# Shaping a minibinder for a ribosomal-protein-alanine N-acetyltransferase

The target was a ribosomal-protein-alanine N-acetyltransferase from Lactobacillales.

Target sequence: MEEKIYQLSLCSYLGGERILLRPMTLEDAADMYEYASDDETVKFVFEKHGNLAETKKNIANYFMKEPLGKYAIQLKKTGKMIGTIDIRLKEEHNSAEIGYTLNKSFWGNGYVTEAGKLILELGFEKLGLERIYACHDSENLVSGKVLKRLGMTYEGTLRKNRIHKERYVDDVYYSILKEDYLT

Starting minibinder: MSEFEELLASRGKDEDTEIYIISVTDEEVKAVLSVKKKGKKISVGKSAELFYSKKSGKLLVKYNGKEYILPPSEELTKEVVEAAEEFAEARAQ

All structures here were computer models, and every effect on binding was predicted from them rather than measured.

## The strands and the connecting loop

The predicted effect of Tyr20→Gln on binding was neutral. On the binder's first strand, Tyr20 lay against target Gly15, Leu20 and Lys76. Glutamine kept the last two contacts, suggesting that the ring was dispensable. The starting sequence remained the parent, the best design so far and the basis for the next.

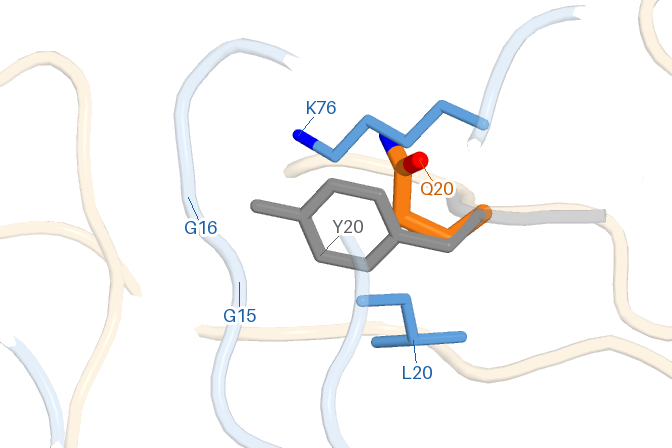
Tyr20→Gln, with the old side chain in gray, the new one in orange, and target Gly15, Gly16, Leu20 and Lys76 in blue. Dashes in these pictures mark polar contacts in a single prediction; the description keeps to bonds found in a majority of the models.

The binder was changed by Ile42→Gly, and predicted binding suffered. This loop isoleucine had rested on target Leu118, whereas glycine only grazed Leu118 and Gly15. Removing the side chain probably cost hydrophobic contact and may have loosened the loop.

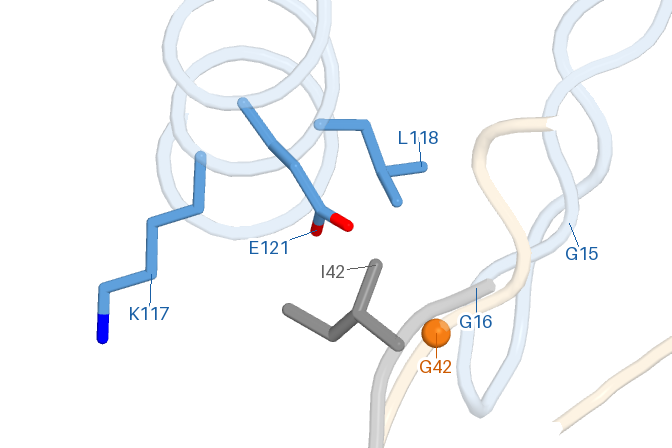
Ile42→Gly near target Gly15, Leu118 and Glu121.

Ile21→Glu with Glu49→Ser likely made a far poorer binder than the parent. Binder Ile21 had formed a backbone hydrogen bond to target Gln74, while Glu49, on the third strand, both touched and hydrogen-bonded to target Tyr13. The new design could not be placed reliably on the target, and neither change could be singled out.

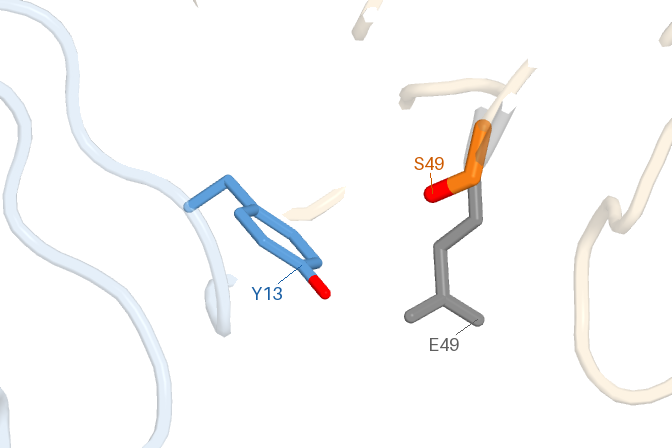
Glu49→Ser beside target Tyr13, with the variant laid onto the parent's pose.

When Lys37→Tyr and Val44→Glu were introduced, modelled binding was greatly weakened. Binder position 37, on the second strand, made no lasting contact either way. In the loop, Val44 had nestled among target Leu14, Glu121, Leu122 and Lys126, but glutamate only brushed Lys126, and binder Ser47 lost contact with target Tyr13. A negative charge plausibly fitted badly beside two leucines and another glutamate, though the changes were not separated.

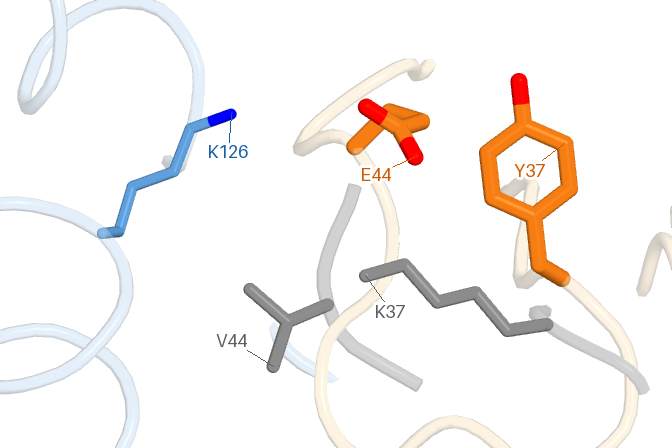
Val44→Glu and Lys37→Tyr with target Lys126, the parent laid onto the new pose.

## The edges of the interface and target Tyr13

For Ala90→Glu, the prediction was unfavorable. Both side chains, on the binder's second helix, only skimmed target Lys77, and no salt bridge formed. Binder Ile42 gained a contact with target Gly16, but the contacts did not explain the loss.

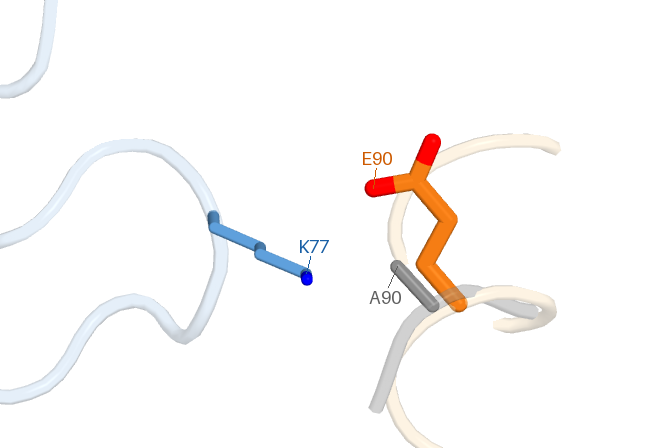
Ala90→Glu beside target Lys77.

The computed effect of Ile22→Thr with Lys37→Tyr was strongly detrimental. On the binder's first strand, Ile22 had spanned target Tyr13 and Arg22. The smaller, more polar threonine kept only Arg22, although binder Ser23 gained a hydrogen bond to target Glu27. Losing the Tyr13 contact was a plausible cause, but binder Tyr37, again without a stable contact, could not be ruled out.

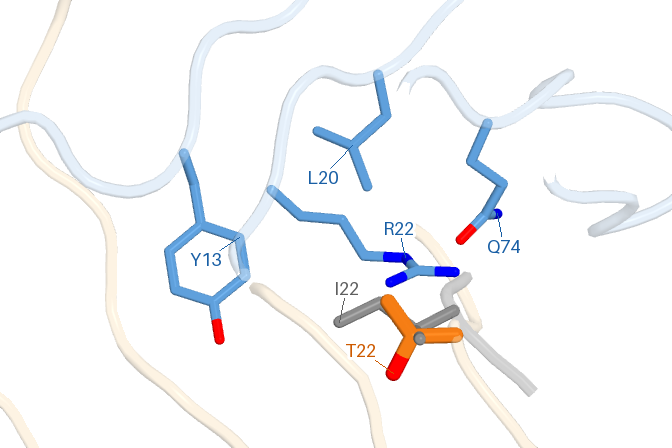
Ile22→Thr among target Tyr13, Leu20, Arg22 and Gln74.

The binder was changed by Asn64→Glu, with no net effect on predicted binding. This loop position hardly reached target Leu10 before or after. A salt bridge appeared between binder Lys37 and target Glu125 without evident benefit, and the starting sequence stayed the parent.

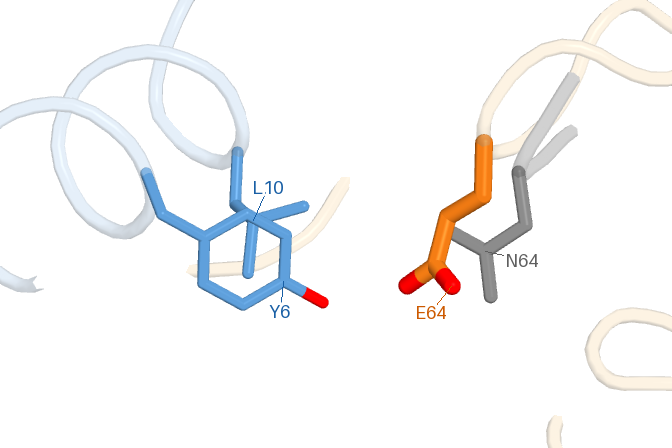
Asn64→Glu near target Tyr6 and Leu10.

## The surface around target Gly15 and Leu20

Tyr20→Gln with Ser34→Met likely made a better binder, and this design became the parent. On the binder's second strand, Ser34 had scarcely met target Tyr13, while the longer, hydrophobic methionine settled against Gly15 and Leu20. Binder Gln20 gave up target Gly15, kept Leu20 and Lys76, and hydrogen-bonded to the Lys76 backbone. Since Tyr20→Gln alone had been neutral, the gain probably came from methionine, by itself or in concert with glutamine.

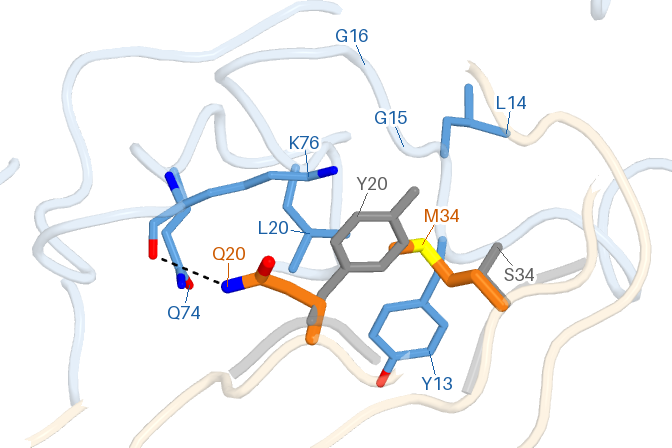
Tyr20→Gln and Ser34→Met with target Tyr13, Gly15, Leu20 and Lys76.

When Gln20→Tyr and Ile42→Ser were introduced into this parent, predicted binding was essentially unchanged. Tyrosine regained target Gly15 and hydrogen-bonded to the backbone of Gly16 instead of Lys76. Binder Met34 left target Leu20 and picked up Tyr13 and Leu14. Serine traded the contact with target Leu118 for a hydrogen bond to Glu121. These exchanges may have balanced out, and neither change was kept.

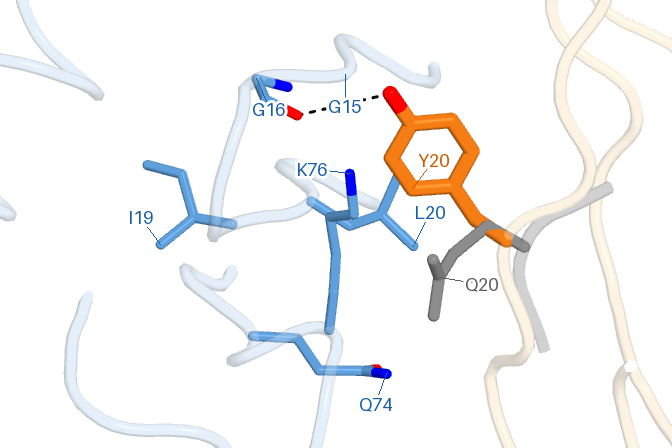
Gln20→Tyr with target Gly15, Gly16, Leu20 and Lys76.

Ile22→His came out as strongly unfavorable in the prediction. Histidine stayed against target Arg22 and even hydrogen-bonded to it, but lost Tyr13. Binder Gln20 also lost its hydrogen bond to target Lys76, and binder Met34 shifted from target Gly15 toward Tyr13 and Leu14. A new polar bond apparently could not replace isoleucine's hydrophobic fit against the tyrosine ring.

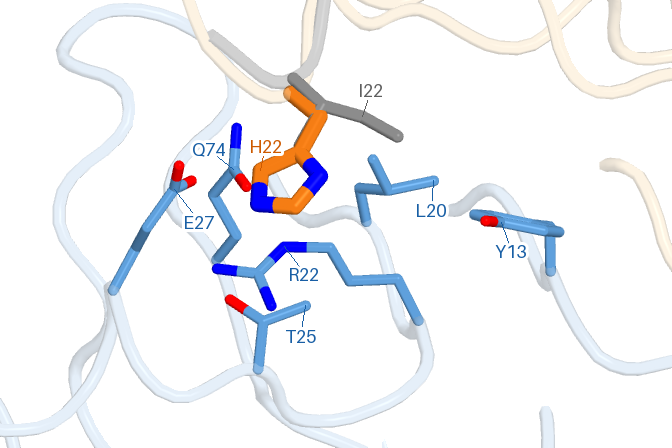
Ile22→His among target Tyr13, Leu20, Arg22 and Glu27.

## The loop, the third strand and the second helix

The predicted effect of Val44→Gly was detrimental. Glycine gave up valine's seat among target Leu14, Glu121, Leu122 and Lys126, retaining only a glancing contact with Lys126. Neighboring binder Ser43 lost its backbone hydrogen bond to target Gly15. Valine therefore seemed both to fill a partly hydrophobic site and to steady the loop.

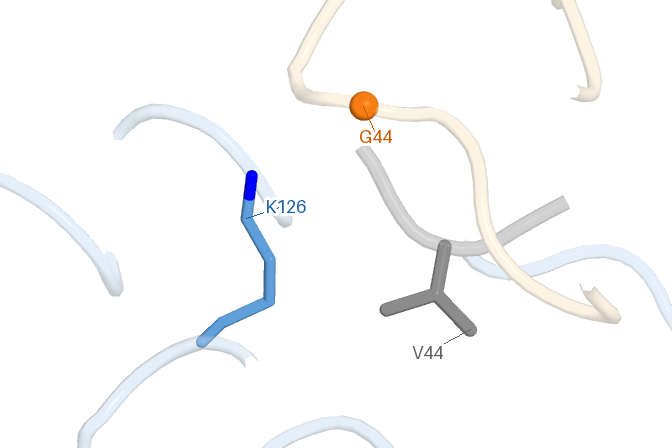
Val44→Gly with target Lys126, the parent laid onto the new pose.

The binder was changed by Leu50→Met, and no net change in computed binding followed. Neither side chain at this third-strand position consistently reached the target, and one hydrophobic residue probably stood in easily for the other. The parent kept leucine.

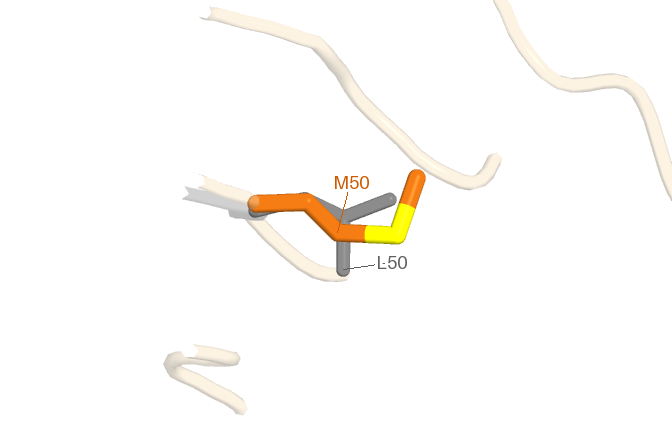
Leu50→Met, with no target residue close enough to be drawn.

Ile21→Leu with Arg91→Val left the binder likely on par with the parent. Binder position 21 kept its backbone hydrogen bond to target Gln74, a kind of bond that needs no particular side chain. On the second helix, valine still leaned on target Thr78 but lacked arginine's hydrogen bond to its backbone. Binder Gln20 lost its bond to target Lys76 too, so both bonds looked expendable here. Neither change was carried forward.

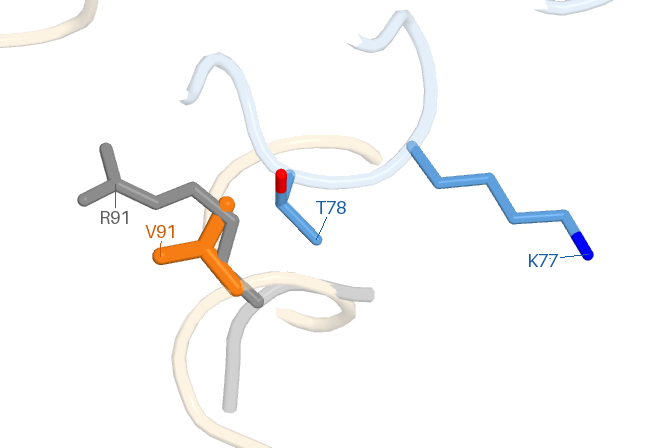
Arg91→Val beside target Lys77 and Thr78.

## The patches at target Tyr13 and Leu118

When Val32→Glu and Ile42→Leu were introduced, predicted binding fell sharply. Binder Val32, on the second strand, had covered target Tyr13 and Leu20, and binder Ile42 had met target Leu118. No dependable model of the new complex emerged. Placing a charge on a hydrophobic patch seemed the likelier problem, but neither change was tried alone.

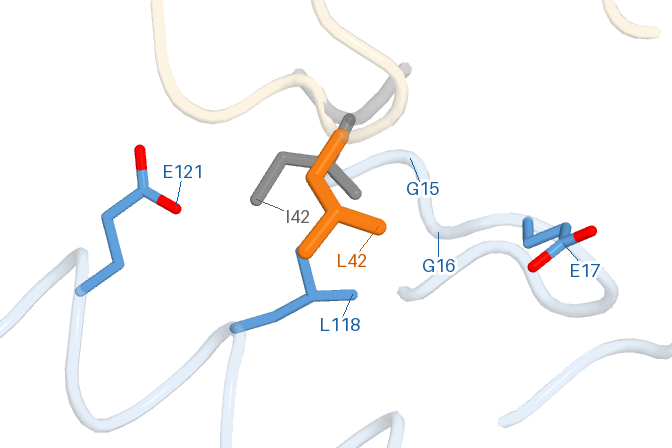
Ile42→Leu near target Gly15, Leu118 and Glu121.

For Ile22→His with Val32→Pro, the prediction was heavily unfavorable. Both original residues had pressed against target Tyr13, and the design found no convincing position on the target. Histidine alone had already brought a large predicted loss. Proline, which lacks the backbone hydrogen used in strand pairing, may have disturbed the sheet as well.

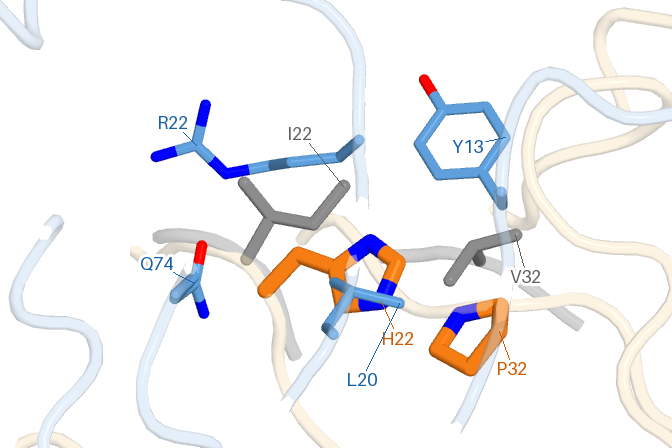
Ile22→His and Val32→Pro laid onto the parent's pose, with target Tyr13, Leu20, Arg22 and Gln74.

The modelled effect of Ile42→Thr on binding was favorable, and this design became the parent. Threonine preserved the loop's contact with target Leu118 and added a hydrogen bond to Glu121. Glycine had offered neither in any substantial way, and serine only the bond. Carrying both a methyl and a hydroxyl probably suited a site where a leucine lay beside an acid.

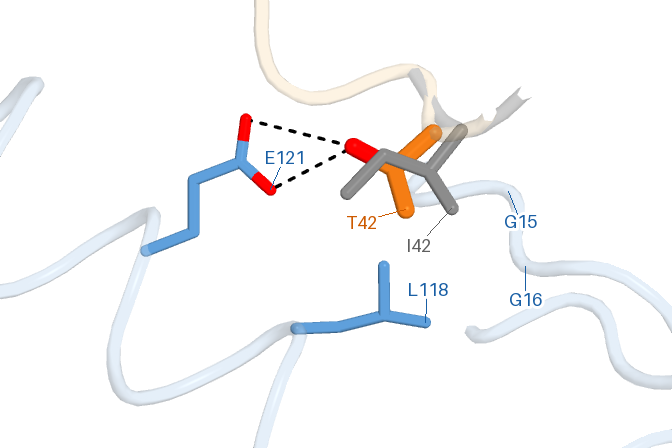
Ile42→Thr with target Gly15, Gly16, Leu118 and Glu121.

The binder was changed by Ile22→Leu and Ser56→Thr, and predicted binding was impaired. Binder loop position 56 had no persistent contact in either form. Leucine held target Tyr13 but lost Arg22. Binder Lys30 also lost a salt bridge to target Glu27, while binder Val32 and Met34 slipped off target Leu20 and Gly15, respectively. Isoleucine's branching may have mattered as well as its hydrophobicity, although the paired change left this uncertain.

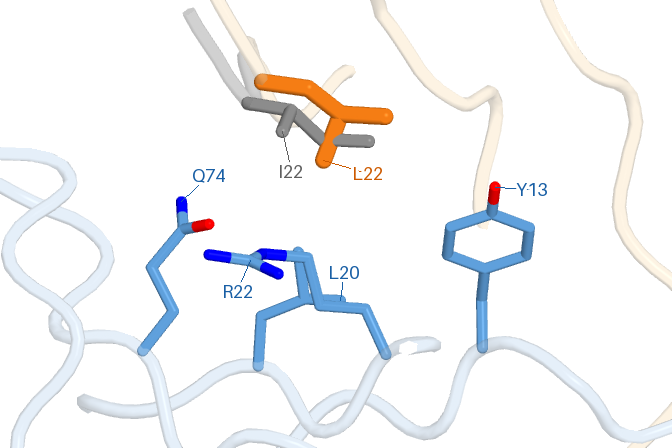
Ile22→Leu among target Tyr13, Leu20, Arg22 and Gln74.

## The whole interface

The best design carried Tyr20→Gln, Ser34→Met and Ile42→Thr, and was predicted to bind far better than the starting minibinder.

Final sequence: MSEFEELLASRGKDEDTEIQIISVTDEEVKAVLMVKKKGKKTSVGKSAELFYSKKSGKLLVKYNGKEYILPPSEELTKEVVEAAEEFAEARAQ

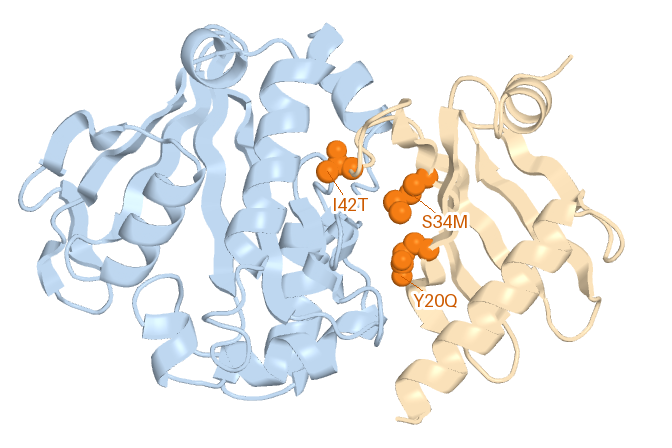
The final complex, with the target in pale blue, the binder in pale orange, and the side chains of Gln20, Met34 and Thr42 as orange spheres.

The predictions favored a hydrophobic sheet face on the binder: isoleucine at 22 spanning target Tyr13 and Arg22, valine at 32 over Tyr13 and Leu20, and methionine at 34 reaching Gly15 and Leu20. In the binder's loop, they favored valine at 44 against target Leu14 and Leu122, and threonine at 42 to serve both Leu118 and Glu121. Binder Glu49 on target Tyr13 and binder Phe87 on target Thr78 and Gly79 persisted, though neither was tested alone.

Binder position 20 accepted glutamine or tyrosine, and the changes tried at 50, 64 and 91 were tolerated. The predictions argued against replacing Ile22, putting glycine at 42 or 44, or putting glutamate at 90. Less certainly, because these came only in paired changes, they also disfavored glutamate at 21, 32 or 44, proline at 32, tyrosine at 37 and serine at 49.